Designing a minibinder against an Actinoplanes DUF4352 protein

A leucine on one of the target's loops reaches toward the binder, where residues from both the first and second helices meet it. The target is a DUF4352 domain-containing protein from Actinoplanes, possibly a single domain of it, and the binder is a 91-residue miniprotein. Nothing here is measured: every structure and every outcome is a computed prediction.

Target sequence: MTPTATAGQIAAATLDAAPARPVVTAFEGTLSVSVSTTECGLATVGPADLPLAAEGEFCLVTMAVRNTGKEPRLLDPGAQRAVDEHGRSHRVAEQAAVFVNDQDPSLLDEIPPGATRYGVVPFDVPKGVRLAAFELHKSPHSTGVRVPLP

Starting binder: SRRRRRSVVRLAERIAELIGRVPDGREGRETLRGIADLILRFLERRIRYAERRVAAGDEDAREDLEILREDRDELKELLERYRRRRRRRDD

The predicted pose of the binder on its target:
């Protein structure tokens, strides 16, 4: 079956211990995102015998993405950003995205019209950096909209 | 010039790095194959999406499609070279 995930990936995928805070949804175009959890401090993701290491540490942002439009859409990882507490923008760790969604890659697939897909979007950030928001982009050139990270 | 740049980290480069770290033995090779399969499926889905965008007249997707196809083809070539080296050793 799939390789065993790291402890951090297992925790993010296995048990969302009922967030106590309201879920915030952001929209841009026909895509919307709701972020449920953020887990940082992970040194690696992927199989224990061939792990992918972060340059700093991985932050895993668990989310639901809905396509409210009439055409299939991809969430383009290369277009998405996270913003830290100092306003700096961070790109998705795209290689890690494949690893952390190995059990259910549907967030990385086309999202059918009207469908919602769940998954994890990883960021590789310098140690000590605190992410404050996820920034949803419908395309690489779009303005983007921010949703606070829990 | 190149349109840049969709600043993409090439996934074939990641696989090339992983090939250098593969542990000896069958389990390491099976793990690498599993990772490569996941990445190939990801690239193929994104290629199909870009193809539909180009067919619908989205000229920006044409550059995306070219980049994705190059990445997929490079990845396939790396895996073929790795498999040939393995067969030569088994001789």
């Amino acid at each position: 079956m799939t390789p065993t995930a790291t402890a951090g990936q297992i925790a993010a995928a296995t048990l969302d211990a009922a967030p106590a805070r309201p879920v915030v949804t952001a929209f841009e175009g026909t895509l919307s995102v709701s972020v449920s959890t953020t887990e940082c401090g992970l040194a690696t993701v992927g199989p224990a015998d061939l792990p992918l290491a972060a340059e700093g540490e991985f932050c895993l942002v668990t989310m639901a993405v809905r396509n409210t439009g009439k055409e299939p859409r991809l969430l383009d990882p290369g277009a998405q950003r996270a913003v830290d507490e100092h306003g700096r923008s961070h790109r998705v760790a795209e290689q890690a995205a494949v690893f952390v969604n190995d059990q259910d890659p549907s967030l990385l697939d086309e999202i059918p019209p009207g469908a919602t897909r769940y998954g994890v979007v990883p960021f590789d950030v310098p140690k000590g950096v605190r992410l404050a928001a996820f920034e949803l982009h419908k395309s690489p050139h779009s303005t983007g909209v921010r949703v606070p990270l829990p | 010039s190149r349109r840049r740049r969709r600043s993409v980290v090439r996934l074939a480069e990641r696989i090339a790095e992983l090939i250098g770290r593969v542990p000896d033995g069958r389990e390491g090779r099976e793990t690498l194959r599993g990772i490569a399969d996941l990445i190939l499926r990801f690239l193929e889905r994104r290629i199909r999406y870009a193809e539909r965008r180009v067919a619908a007249g989205d000229e920006d997707a044409r550059e995306d499609l070219e980049i994705l196809r190059e990445d997929r083809d490079e990845l396939k070539e790396l895996l073929e070279r790795y498999r040939r080296r393995r067969r030569r050793r088994d001789d």

That leucine is target L50. The binder's second helix runs from there past target F99, V98 and L108 to a charged region around target D76, D109 and E110. Its first helix lies against target L50, L52 and Q95. Each round changes the template, meaning the best design so far, and is compared with it.

Round 1. The R45W mutant looks like a large step backward in predicted binding. Binder R45, on the second helix, rests against target D109 and forms a salt bridge with it. Tryptophan is bulky and uncharged, so it cannot replace that pairing, and the binder no longer has a reliable placement on the target.

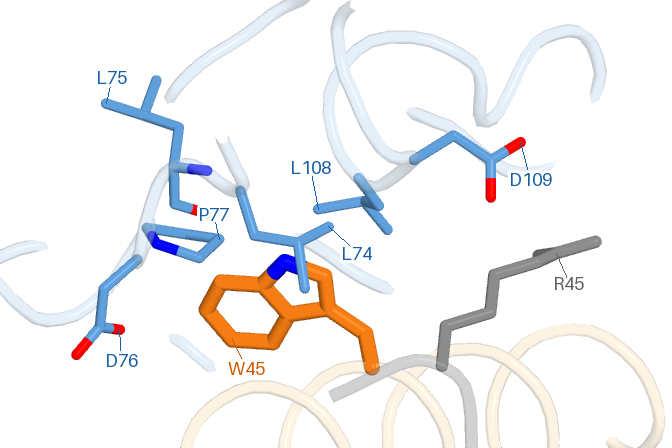
R45W near target D76, L108 and D109, with the old side chain in gray, the new one in orange and target residues in blue. These views use one predicted model apiece and draw its polar contacts as dashes; only those that persist from model to model count as bonds in the text.

Round 2. If the binder takes on L11K, its engagement with the target will likely be impaired. Binder L11, on the first helix, lies against target Q95, whereas lysine only grazes E94 and Q95. The binder shifts, and its R14 loses Q95 while its T31 and I35 lose target P47. A flexible, charged side chain probably seats this end less well than a hydrophobic one.

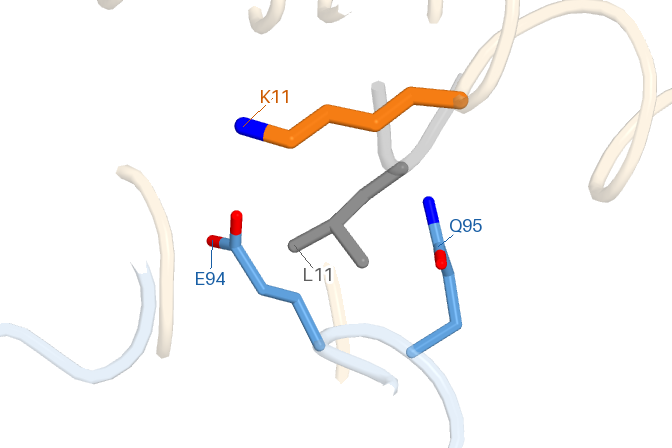
L11K beside target E94 and Q95, with the old binder overlaid on the new pose.

Round 3. Flag on R45H: a large predicted loss of affinity. As with tryptophan, no dependable binding arrangement emerges. Histidine is shorter than arginine and mostly neutral, so both results suggest that position 45 needs the reach and charge to pair with target D109.

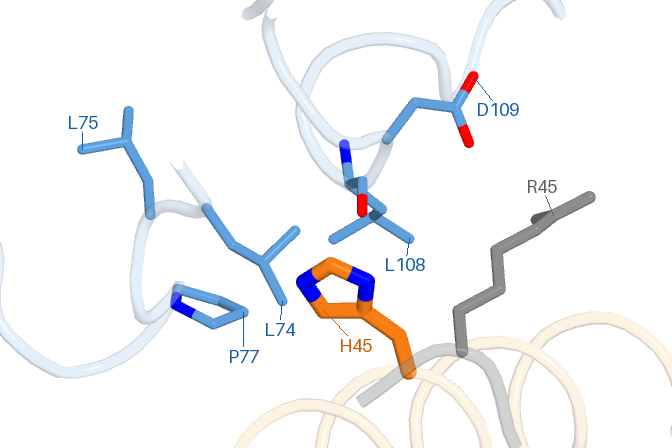
R45H near target L74, L108 and D109.

Round 4. For the R6K/R21N/L32M variant, the interface is predicted to bind worse. Binder R21, on the first helix, touches target L50 and hydrogen-bonds to the backbone of P51, but asparagine holds neither contact. On the second helix, L32 lies against L50, while methionine merely brushes target D49. Binder position 6, in the N-terminal loop, goes from no stable contact to grazing target E55 and D124 as the pose moves. Losing hold of L50 is a plausible cause, though this round cannot separate the changes.

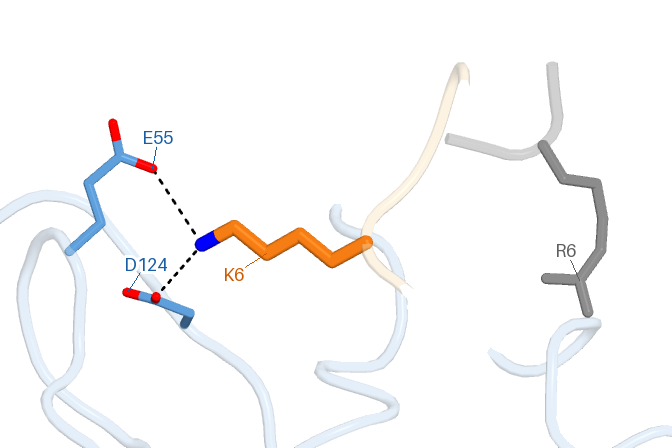
R6K near target E55 and D124, with the old binder overlaid on the new pose.

Round 5. Under Y49R, predicted affinity for the target goes down sharply. Binder Y49, on the second helix, spreads across target R73, L74 and E110. Arginine might in principle pair with E110, but it removes the flat ring and brings a positive charge near R73. The model cannot place this binder with confidence.

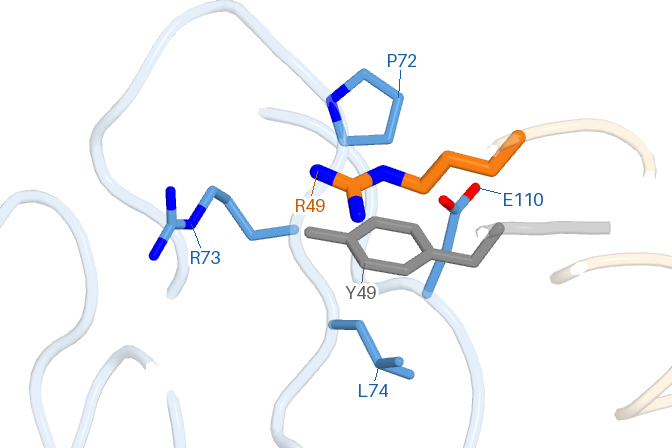
Y49R among target P72, R73, L74 and E110.

Round 6. The R21E mutant looks like a step backward in modelled binding. Glutamate keeps neither the arginine's contact with target L50 nor its hydrogen bond to P51, and binder R14 also leaves target Q95. A backbone carbonyl needs a hydrogen-bond donor, which a charged glutamate cannot supply.

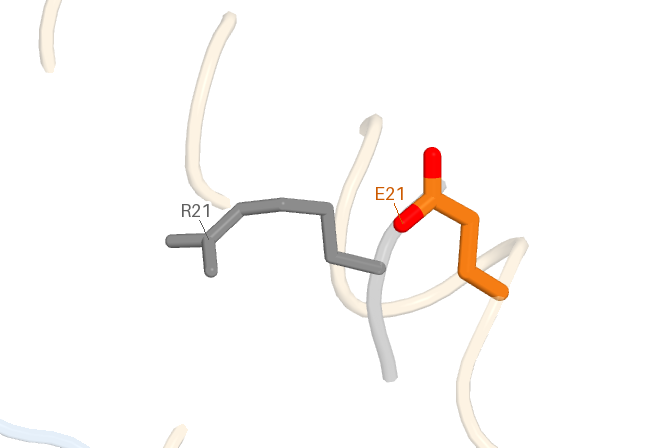
R21E, with the old binder overlaid on the new pose and no target residue near enough to draw.

Round 7. If the binder takes on I35W, its engagement will likely be weakened. Binder I35, on the second helix, nestles against target P47, L50 and F99. Tryptophan keeps these and adds D102, while binder D60 gains a hydrogen bond to target H141. The contacts do not explain the loss, although the large ring may crowd the site.

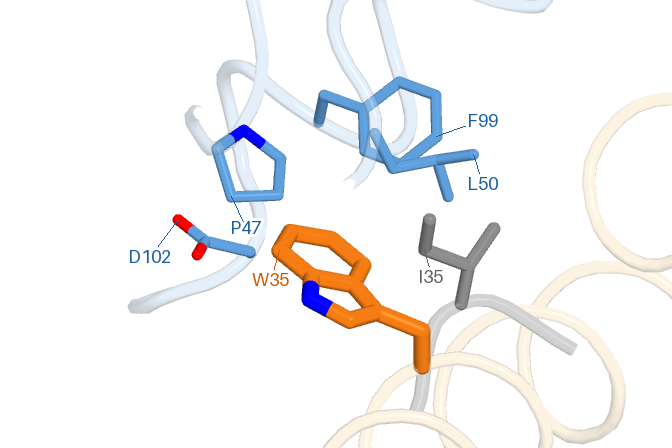
I35W against target P47, L50, F99 and D102.

Round 8. Flag on Y49K: a steep predicted drop in affinity. Like arginine, lysine leaves the binder without a trustworthy pose. The inference is that the surface formed by target R73, L74 and E110 suits an aromatic ring much better than a flexible positive side chain.

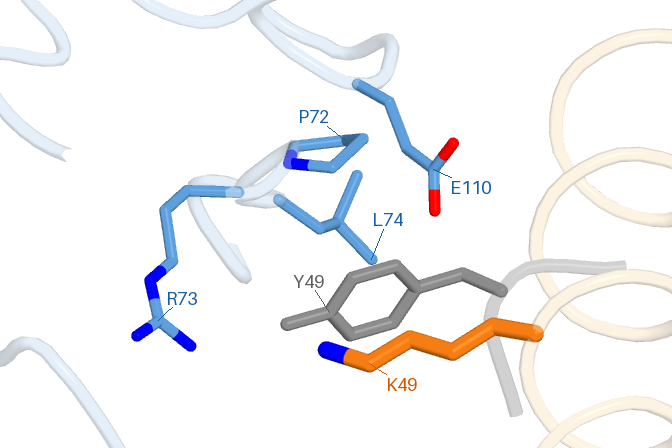
Y49K among target P72, R73, L74 and E110.

Round 9. For the V8I/R45K/R46Q variant, the interface is predicted to bind far worse, with no reliable pose. Binder V8, in the N-terminal loop, has no stable contact to lose. Binder R46 lies against target L74 and D76 and forms a salt bridge with the latter, which neutral glutamine cannot do. Lysine at 45 keeps the charge but offers target D109 a different geometry. The arginine changes are the likelier culprits, but neither is isolated here.

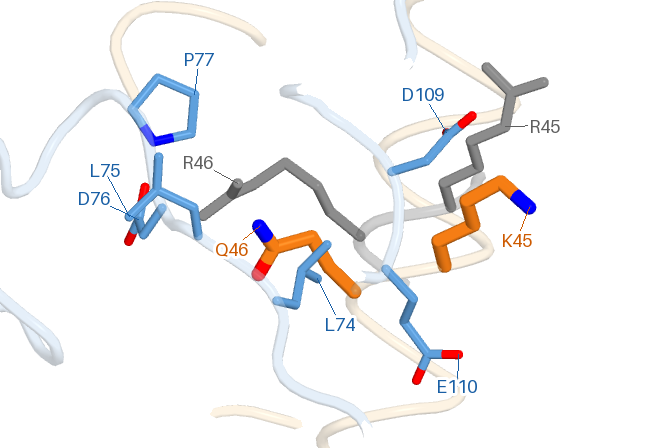
R45K and R46Q near target L74, D76, D109 and E110.

Round 10. Under G28A/L38M/R52S, computed affinity goes down. All three lie on the binder's second helix. Alanine loses the glycine's faint touch on target D49, methionine keeps the leucine's contact with D102 but loses V98, and serine gives up the arginine's salt bridge to E110. The pose also shifts, breaking the bond from binder R21 to target P51. Any of the changes could contribute.

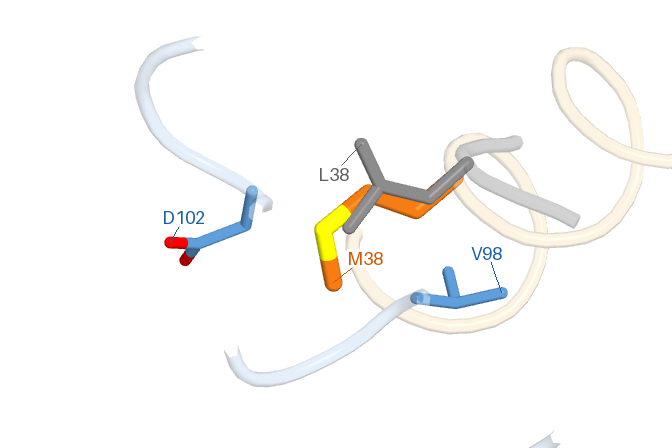
L38M beside target V98 and D102.

Round 11. The F42N mutant looks like a setback for predicted binding. Binder F42, on the second helix, covers a hydrophobic patch made of target P77, V98 and L108. Asparagine still reaches V98 and L108 but loses P77, and binder T31 slips off target P47. A small polar amide is probably a poor cover for this surface.

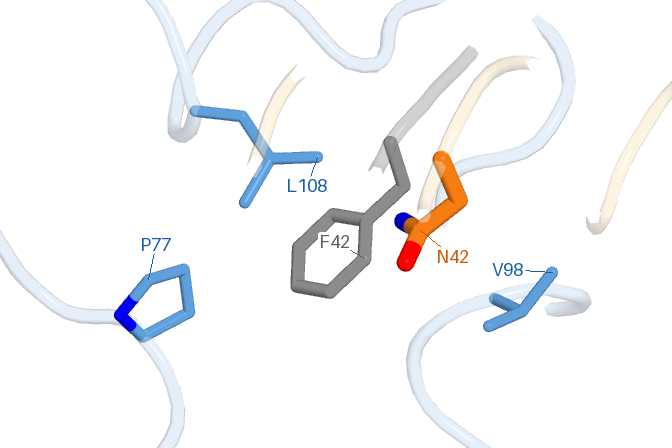
F42N against target P77, V98 and L108.

Round 12. If the binder takes on R6K, its engagement will likely be preserved. Neither side chain holds a stable target contact. Elsewhere, binder V22 gains target L50, and binder R46 packs less closely with target D76. This suggests that the loss in round 4 owes more to R21N or L32M. With no clear gain, the template keeps R6.

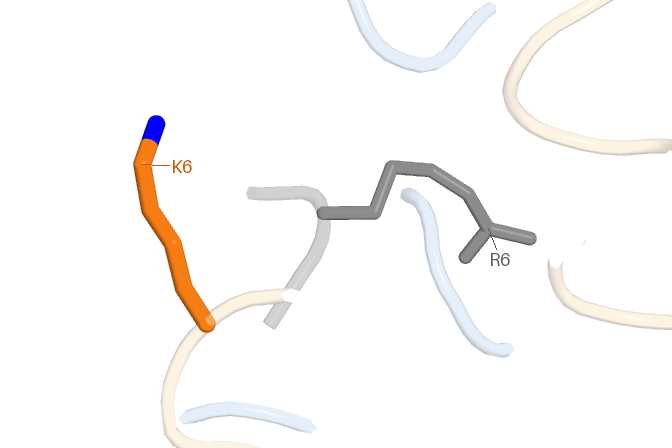
R6K, with the old binder overlaid on the new pose and no target residue within drawing range.

Round 13. Flag on Y49I: a predicted loss of affinity. Isoleucine keeps target L74 but trades R73 and E110 for D76. The binder shifts, its R46 forms a salt bridge with target E94, and its R21 loses the bond to target P51. The penalty is smaller than with arginine or lysine, suggesting that hydrophobic character helps but does not replace the tyrosine's shape.

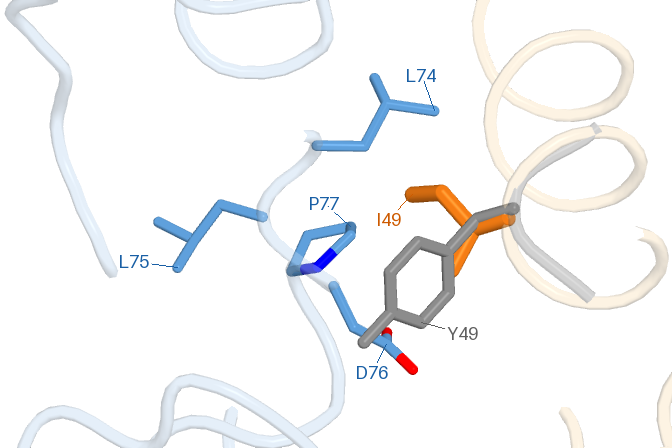
Y49I near target L74, D76 and P77, with the old binder overlaid on the new pose.

Round 14. For the E27Q variant, the interface is predicted to bind better. Binder position 27, on the second helix, only grazes target D49 before and after, and binder R46 loses its packing against target D76. No new contact explains the gain, but removing a negative charge near an aspartate may ease repulsion. E27Q joins the template.

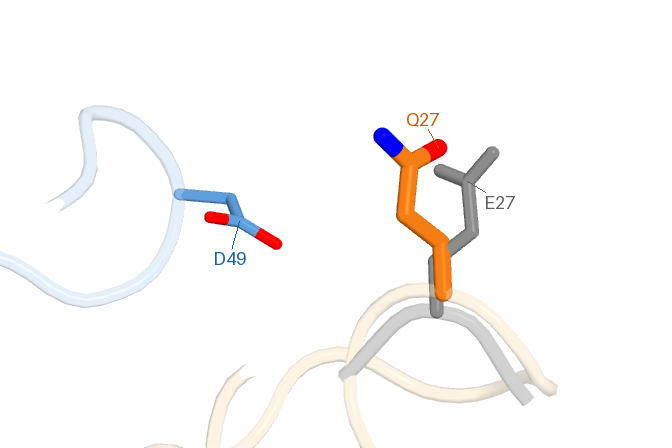
E27Q beside target D49.

Round 15. Under F42Y, predicted affinity goes down. Tyrosine touches the same target P77, V98 and L108 as phenylalanine. Some contacts appear elsewhere, but binder R45 no longer packs against target D109, and binder Y49 loses target R73 and E110. The hydroxyl may fit poorly here and unsettle its neighbours. Together with F42N, this points to a preference for a fully nonpolar ring.

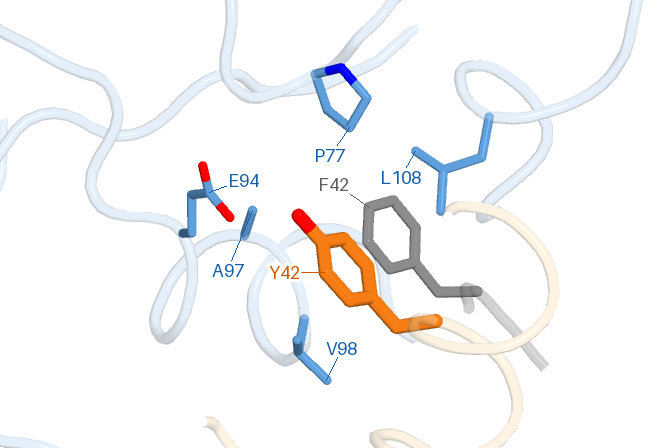
F42Y among target P77, E94, A97, V98 and L108.

Round 16. The R21M mutant looks like a step backward in computed binding. Methionine only skims target L50 and cannot donate the hydrogen bond to P51. Binder R14 picks up a bond to that backbone, but binder L32 loses L50 and binder Y49 loses target R73. Asparagine, glutamate and methionine all miss P51, so arginine's combination of length and donor groups seems to matter.

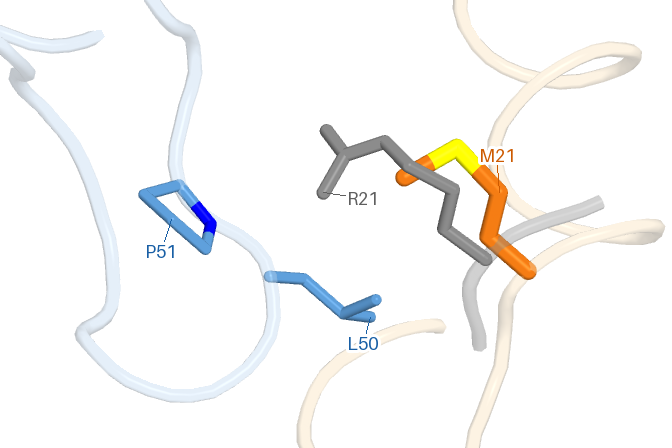
R21M beside target L50 and P51.

Round 17. If the binder takes on L11F, its engagement will likely be enhanced. Phenylalanine keeps the leucine's contact with target Q95 and extends to V98. Binder R14 and the backbone of binder R10 now hydrogen-bond to Q95, and binder V22 settles against target L50. In contrast to lysine, the larger nonpolar ring appears to steady this end. L11F is carried into the template.

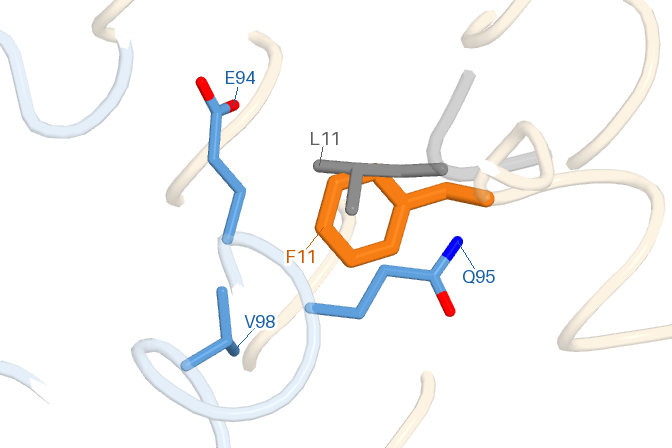
L11F against target E94, Q95 and V98.

Round 18. Flag on R14L/I35V/I39F: a predicted gain in affinity. Binder L14 keeps the arginine's packing against target L52 and Q95 but gives up its hydrogen bond. Binder V35 retains target P47 and F99 and releases L50, as binder R21 also does. At binder position 39, where isoleucine only grazes target V98 in this template, phenylalanine sits against both V98 and F99. Better hydrophobic coverage may explain the gain, but no single change can be credited. All three enter the template.

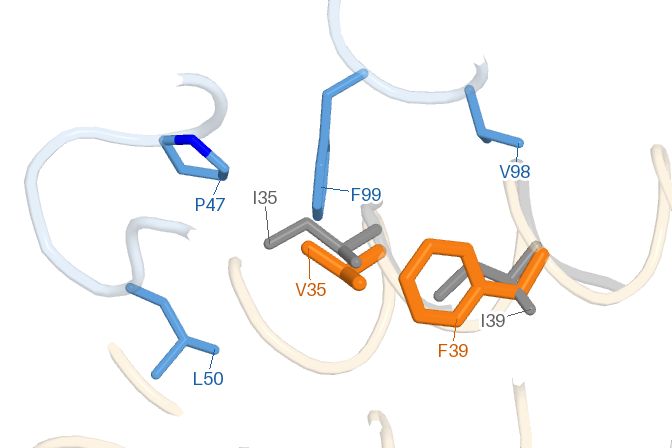
I35V and I39F against target P47, L50, V98 and F99.

The best design overall carries L11F/R14L/E27Q/I35V/I39F. It is predicted to bind far better than the starting binder, and its interface is modelled with confidence.

Final binder: SRRRRRSVVRFAELIAELIGRVPDGRQGRETLRGVADLFLRFLERRIRYAERRVAAGDEDAREDLEILREDRDELKELLERYRRRRRRRDD

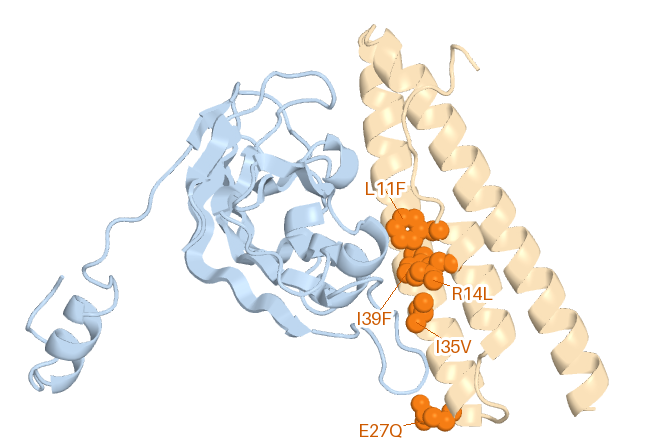
The whole final complex, with the target in pale blue, the binder in pale orange and side chains that differ from the start as orange spheres.

The predictions favor a hydrophobic middle over target V98, F99 and L108. Phenylalanine suits binder positions 11 and 42, and it also appears at 39, alongside leucine at 14 and valine at 35, though those three are only tested together. Lysine at 11, tryptophan at 35, and asparagine or tyrosine at 42 are best avoided.

At the target's L50 loop, the predictions favor a long hydrogen-bond donor, binder R21, reaching the backbone of P51, and neutral glutamine over glutamate at binder position 27 beside target D49. Binder L18, V22, T31 and L32 surround the leucine itself.

At the charged end, they favor binder R45 paired with target D109 and binder Y49 lying across target R73, L74 and E110. Binder R46 and R52 add salt bridges to target D76 and E110, although neither is tested alone. Above all, the predictions argue against tryptophan or histidine at binder position 45 and a positive side chain at binder position 49.